# Replacements in a minibinder against thiamine monophosphate synthase

The target is thiamine monophosphate synthase from an unclassified Phenylobacterium.

Target sequence: MRRTAWSLSRRARLQKPPPPLLLFTDPQRIPDPVAAAQRLPAGSGVVYRAFGATDAGAVASDLRQVAWARGLVLLIGADVALAQACDADGVHLPERLAHLAGRLRRRCPGWWVTTAAHSLPAARRALALGADAVVVSAVFPSNSPSAGRPLGPLRLATLARAAGGPVYALGGIHTKNARRLLASGVVGLAAVEGLSPGKA

Starting binder sequence: MKDKKVTKEERKEFKQLLKYTKEYVKHANEDELKEMKAFLKFLLKLAITKGERKLYRKEIKLVEKEQRKLRRQ

All structures and binding effects described here are computed predictions, not measurements.

## Step 1: L43W

L43, in binder helix 2, rests against target R103 and L104. Following L43W, predicted binding to the target is greatly reduced. The variant has no reliable placement on the target, which suggests that tryptophan is too bulky to fit comfortably here. The starting design remains the parent sequence.

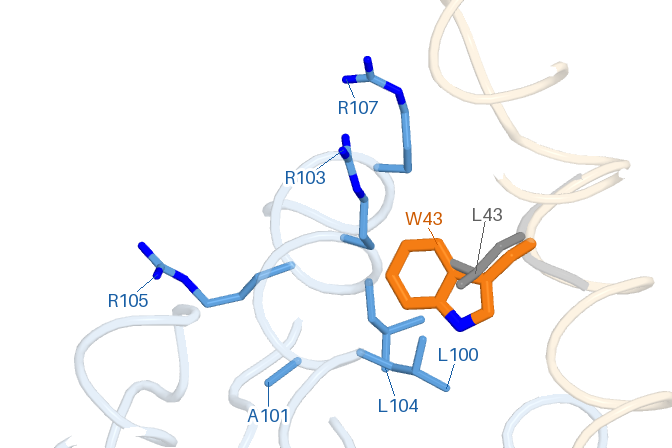
L43W overlaid on the parent's pose near target L100, R103, L104 and R107, with the old side chain gray, the new one orange and target residues blue. Each close-up shows one of several predicted models, with close polar atoms joined by dashes; some don't hold up in repeat predictions, and the text doesn't count them.

## Step 2: F14D and L43R

Binder F14, in helix 1, has no lasting target contact, while L43 touches target R103 and L104. Assuming the binder acquires F14D and L43R, the complex is expected to be far less stable. No dependable binding mode emerges, and both replacements are dropped. Arginine may be repelled by the nearby target arginines, but its effect cannot be separated from that of F14D.

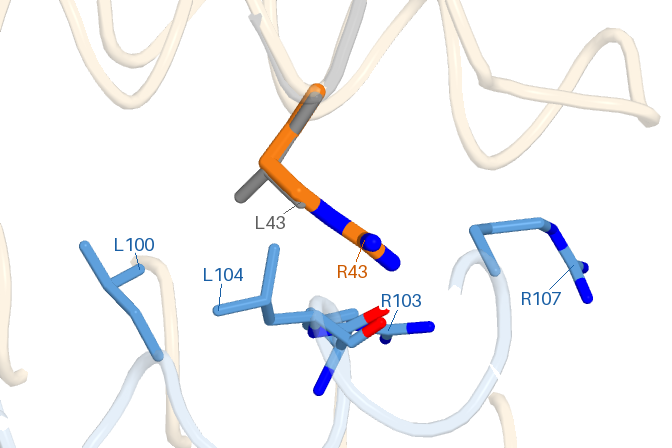
L43R overlaid on the parent's pose, with target L100, R103, L104 and R107.

## Step 3: Y20G

Y20, in binder helix 1, lies against target H99, R125 and L129. The Y20G variant shows essentially unchanged binding in the prediction. Glycine keeps none of these contacts, so the ring apparently adds little overall. The parent sequence retains Y20.

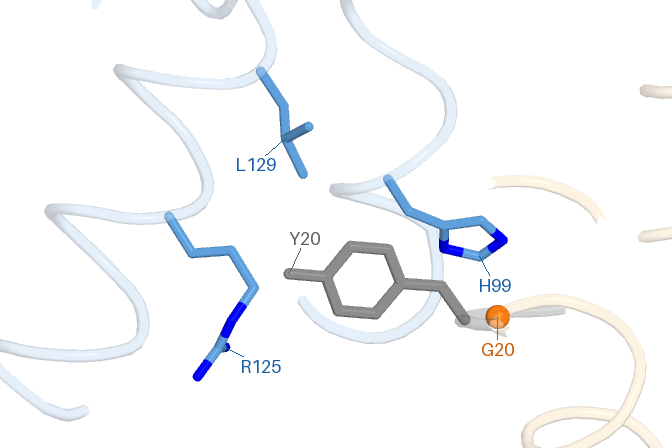
Y20G with target H99, R125 and L129.

## Step 4: L40I and E52S

Binder L40, in helix 2, grazes target L100, and binder E52, in helix 3, forms a salt bridge with target R107. For L40I with E52S, the computed call: much worse. The binder's position becomes uncertain, and the pair is discarded. Losing the charge pair could be responsible, as could placing a β-branched isoleucine in the helix.

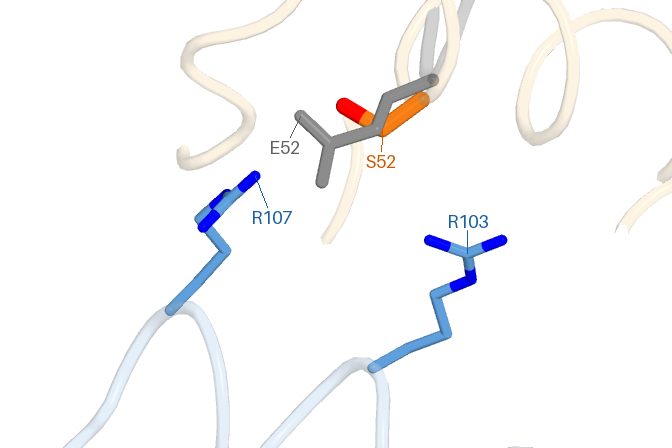
E52S overlaid on the parent's pose, with target R103 and R107.

## Step 5: F14V

Binder F14 sits in helix 1 without consistently touching the target. Honestly, the F14V mutant looks like a step backward in predicted binding, and it is not kept. Valine makes no regular contact either, so the interface contacts do not explain the loss.

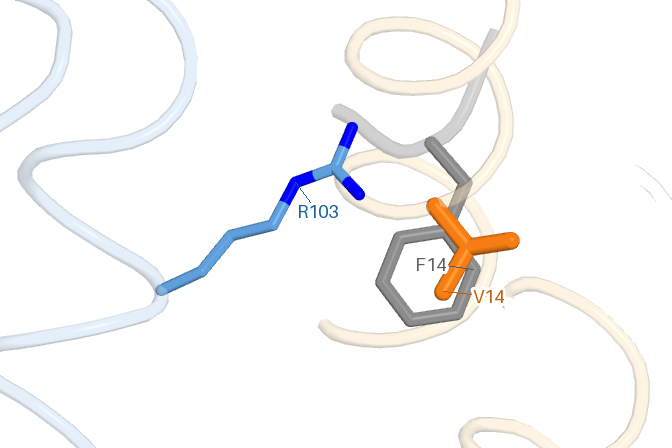
F14V with target R103.

## Step 6: Y56D

Y56, in binder helix 3, leans on target R103. With Y56D, modelled binding improves greatly. The aspartate forms salt bridges with target R103 and R107. Binder L43 gains packing and a backbone hydrogen bond with target R107, and binder E52 pairs with target R106. A small acidic side chain probably complements this arginine-rich helix better than an aromatic ring does. The variant becomes the parent sequence.

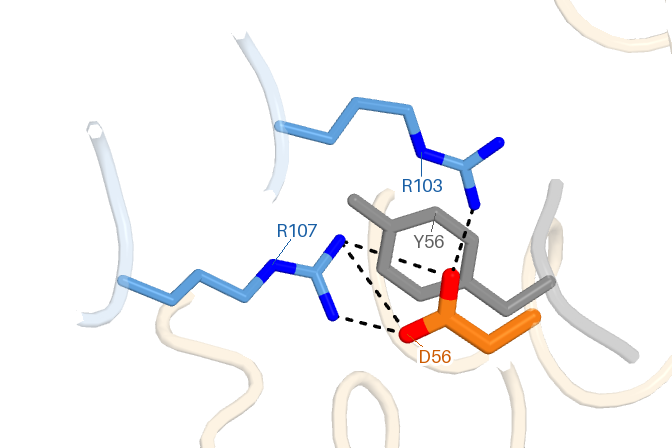
Y56D with target R103 and R107.

## Step 7: A28M and F39V

Binder A28, in a loop, has no persistent target contact, while F39 in helix 2 meets target V80, L93, L100 and L104. Following A28M and F39V, predicted binding is enhanced, and both enter the parent sequence.

M28 reaches target R96, and V39 keeps the hydrophobic contacts except L93. Binder E32 gains a salt bridge to target R96, and binder E35 and L40 settle against target A78 and L100, respectively. Binder L17, Y24 and M36 lose their respective contacts with target R103, L97 and L100. The gain may come from methionine's reach, from valine letting the helix seat differently, or from both.

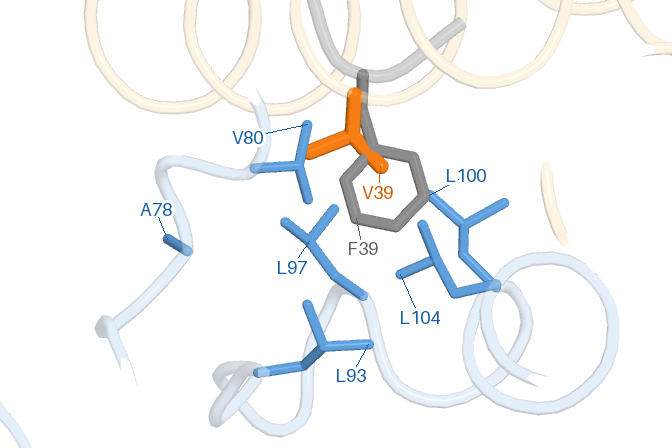
F39V with target A78, V80, L93, L97, L100 and L104.

## Step 8: L17I and Y20G

In binder helix 1, L17 now touches target L129, and Y20 touches target H99 and R125. Assuming the binder acquires L17I and Y20G, the complex is predicted to be more stable. Both are carried forward.

I17 lies against target R103, while G20 has no lasting contact. Binder Y24 shifts from target R96 to H99, binder T21 loses its hydrogen bond to H99, and binder L40 eases away from target L100. Helix 1 may be settling into a better position. Y20G alone is neutral in step 3, which hints at a role for I17, but the parent sequence has since changed.

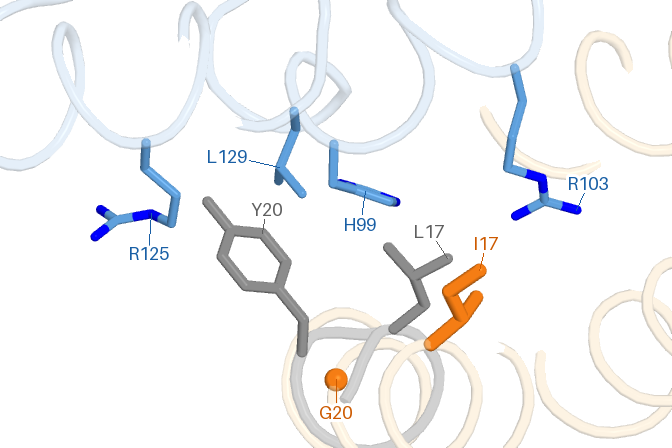
L17I and Y20G with target H99, R103, R125 and L129.

## Step 9: E32Q and L43W

Binder E32, in helix 2, packs against target R96 and forms a salt bridge with it. Binder L43 contacts target R103, L104 and R107, with a backbone hydrogen bond to R107. The E32Q and L43W variant shows far poorer predicted binding and is set aside. It has no convincing docked arrangement. Crowding at position 43 is plausible, as in step 1, though a charge is removed too.

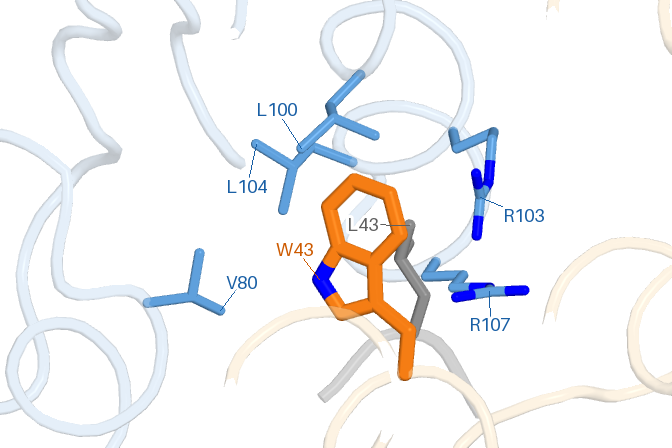
L43W with target V80, L100, R103, L104 and R107.

## Step 10: L43W

Binder L43, still against target R103, L104 and R107, is now replaced alone. For L43W, the predicted call: much worse. Again the binder cannot be placed with confidence, so tryptophan is enough to produce a loss like that in step 9. The revised interface seems still to lack room for it, and leucine stays.

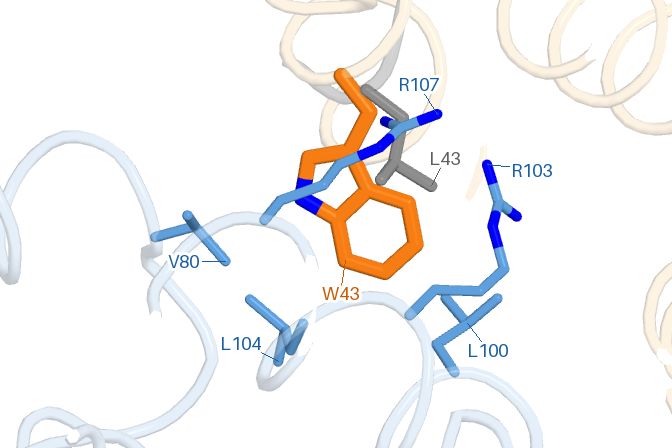
L43W beside target V80, L100, R103, L104 and R107.

## Step 11: E32Q

Binder E32, a salt-bridge partner of target R96, is also replaced alone. Honestly, the E32Q mutant looks like a wash in the prediction. Glutamine keeps the packing against R96 but loses the salt bridge, which may be dispensable because binder E35 also pairs with that arginine. The parent sequence keeps E32.

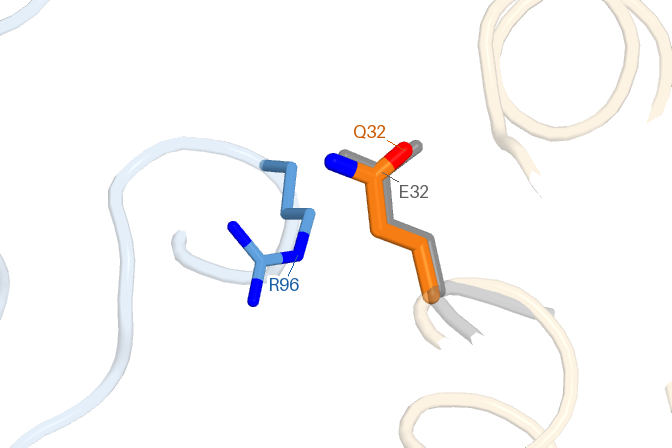
E32Q with target R96.

## Step 12: L43W and A47P

Binder L43 sits against target R103, L104 and R107, and binder A47, in the following loop, just brushes R107. With L43W and A47P, computed binding weakens, and neither is kept.

This time W43 is placed against target L100, R103, L104 and R107, while P47 makes no regular contact. Binder M36 and I48 gain contacts with target L100 and R107, respectively. However, binder E35 loses its salt bridge to target R96 and its contact with L97, and binder V39 leaves target L104. Proline may reshape the loop enough to admit the large ring, at a cost to the fit along helix 2.

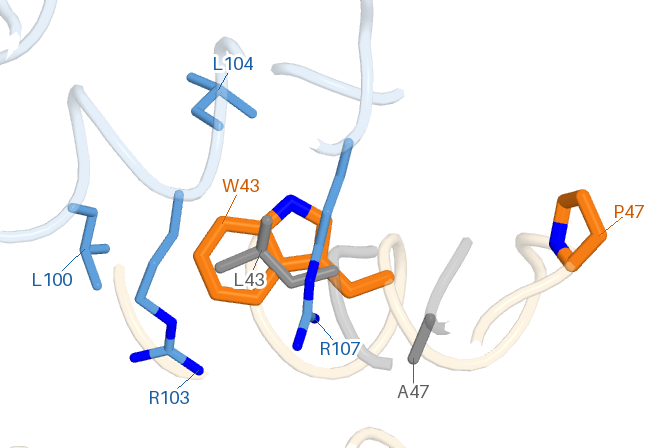
L43W and A47P with target L100, R103, L104 and R107.

## Step 13: F14Y and L43W

Binder F14 has no stable target partner, whereas L43 contacts target R103, L104 and R107. Following F14Y and L43W, predicted binding is sharply reduced. No reliable complex emerges, and the parent sequence stands. Tryptophan alone could account for this, leaving the effect of F14Y unknown.

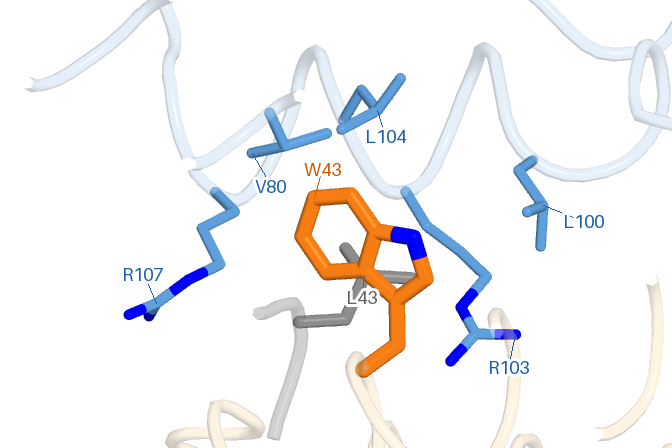
L43W near target V80, L100, R103, L104 and R107.

## Step 14: A38G and L43W

In binder helix 2, A38 lightly touches target V80, and L43 rests on target R103, L104 and R107. Assuming the binder acquires A38G and L43W, the modelled complex will be far less stable. Its geometry is uncertain, and both replacements are rejected. Removing a methyl group apparently does not make room for tryptophan, and glycine may also loosen the helix.

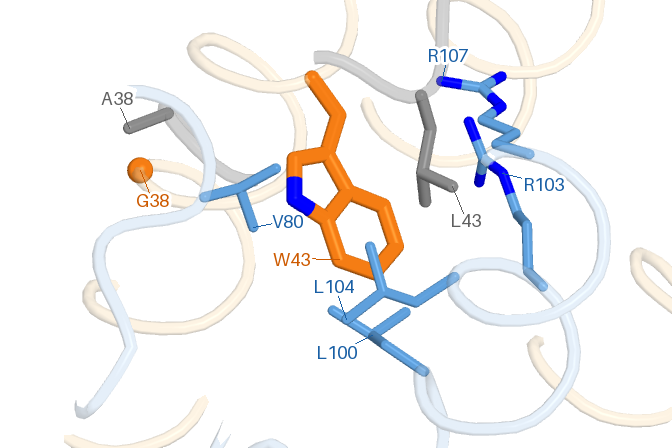
L43W and A38G with target V80, L100, R103, L104 and R107.

## Step 15: I48P

I48, in the binder loop between helices 2 and 3, has no consistent target contact in the parent sequence. The I48P variant shows about the same predicted binding and is not adopted. Proline touches target R107, while binder E52 loses its packing on that residue and binder I17 leaves target R103. These changes may roughly cancel.

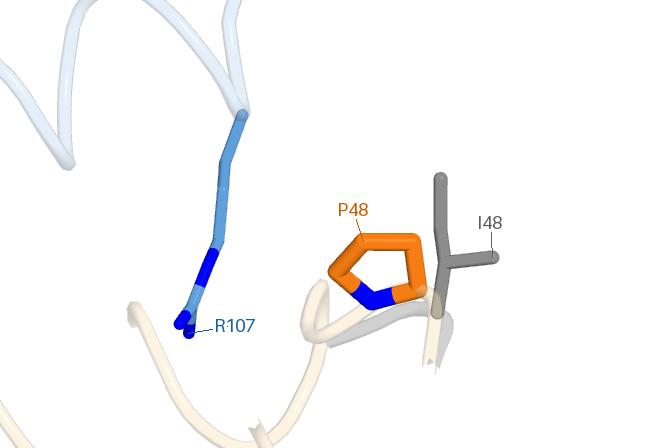
I48P with target R107.

## Step 16: L40F and L43W

Binder L40 skims target L100 and R103, one helical turn from binder L43, which contacts target R103, L104 and R107. For L40F with L43W, the computed call: much worse. There is no trustworthy bound structure, and both leucines stay. The tryptophan probably dominates, with no sign that phenylalanine compensates.

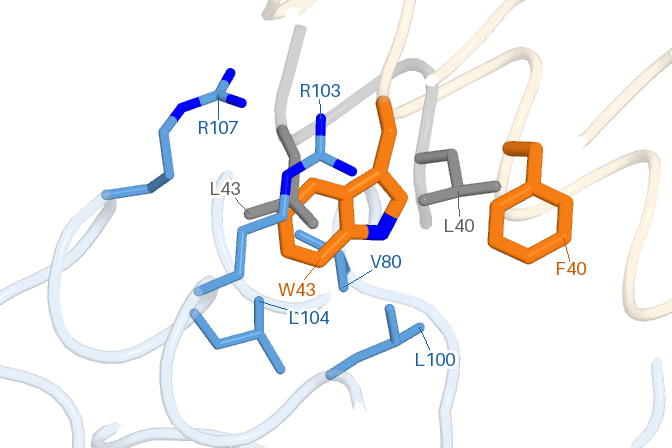
L43W and L40F with target V80, L100, R103, L104 and R107.

## Step 17: V39S

V39, in binder helix 2, nestles against target V80, L100 and L104. Honestly, the V39S mutant looks like a large step backward in modelled binding. Serine only grazes target A78, V80, L97 and L100, and binder I17 loses contact with target R103. A small polar side chain probably leaves this hydrophobic patch poorly covered. Valine is retained.

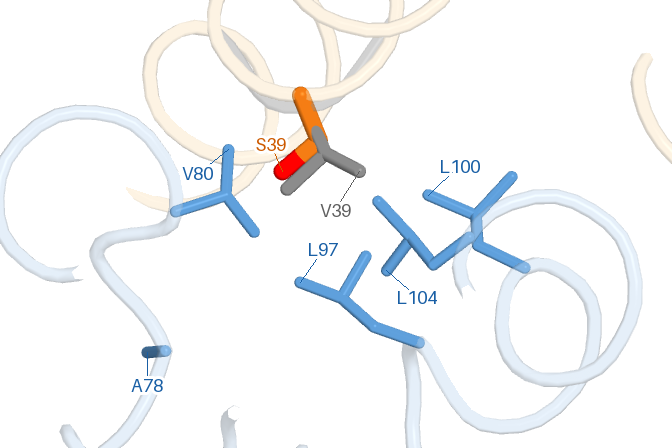
V39S with target A78, V80, L97, L100 and L104.

## Step 18: D3N

D3 lies in the binder's N-terminal loop, with no regular target contact. With D3N, predicted binding holds steady. Asparagine likewise finds no partner. The salt bridge between binder E32 and target R96 disappears without evident cost, consistent with step 11. The parent sequence is unchanged.

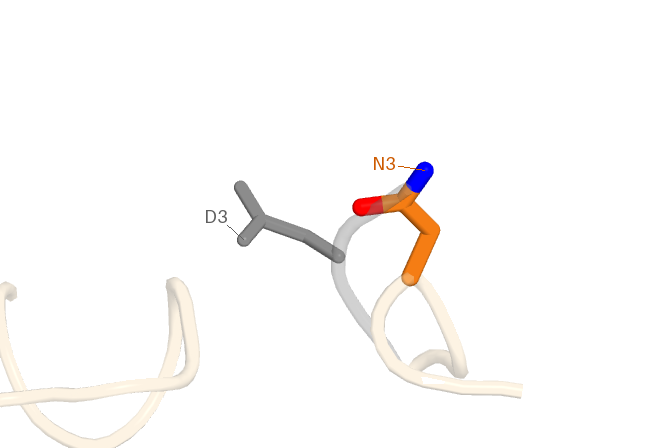
D3N, with no target residue close enough to be drawn.

## The final design and what the target favors

The best design is the parent sequence from step 8, carrying L17I, Y20G, A28M, F39V and Y56D. It is predicted to bind far better than the start, with a confidently modelled interface.

Final binder sequence: MKDKKVTKEERKEFKQILKGTKEYVKHMNEDELKEMKAVLKFLLKLAITKGERKLDRKEIKLVEKEQRKLRRQ

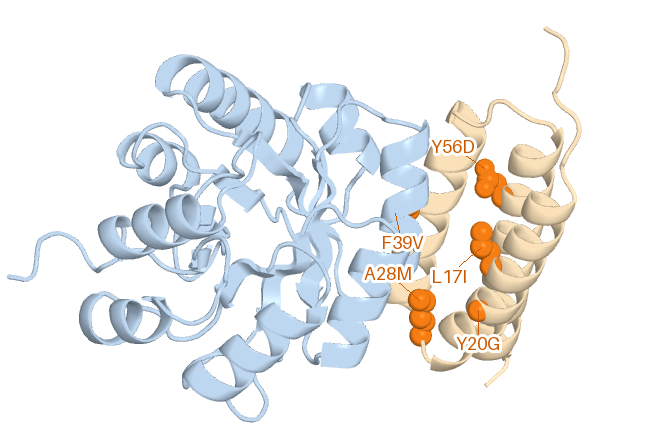
The final complex, with the target pale blue, the binder pale orange and side chains that differ from the start as orange spheres.

The predictions favor acidic binder residues facing target R103 and R107. Binder D56 pairs with both and is the only replacement to give a gain on its own. Beside it, binder E52 pairs with R107 and E59 with R103. Target R96 is met by binder M28, E32 and E35, although the charge at position 32 appears optional.

They also favor a hydrophobic face on binder helix 2. Position 39 accepts valine or phenylalanine against target V80, L100 and L104, and leucine is the best residue tried at position 43. Binder F42, never varied, covers target V80, Q84, L104, C108 and W111. In helix 1, binder I17 and Y24 touch target R103 and H99, respectively, and position 20 needs no ring.

The predictions disfavor tryptophan or, less certainly, arginine at binder position 43, serine at 39, and L40I combined with E52S. They also disfavor valine at 14, even though that position makes no lasting contact with the target.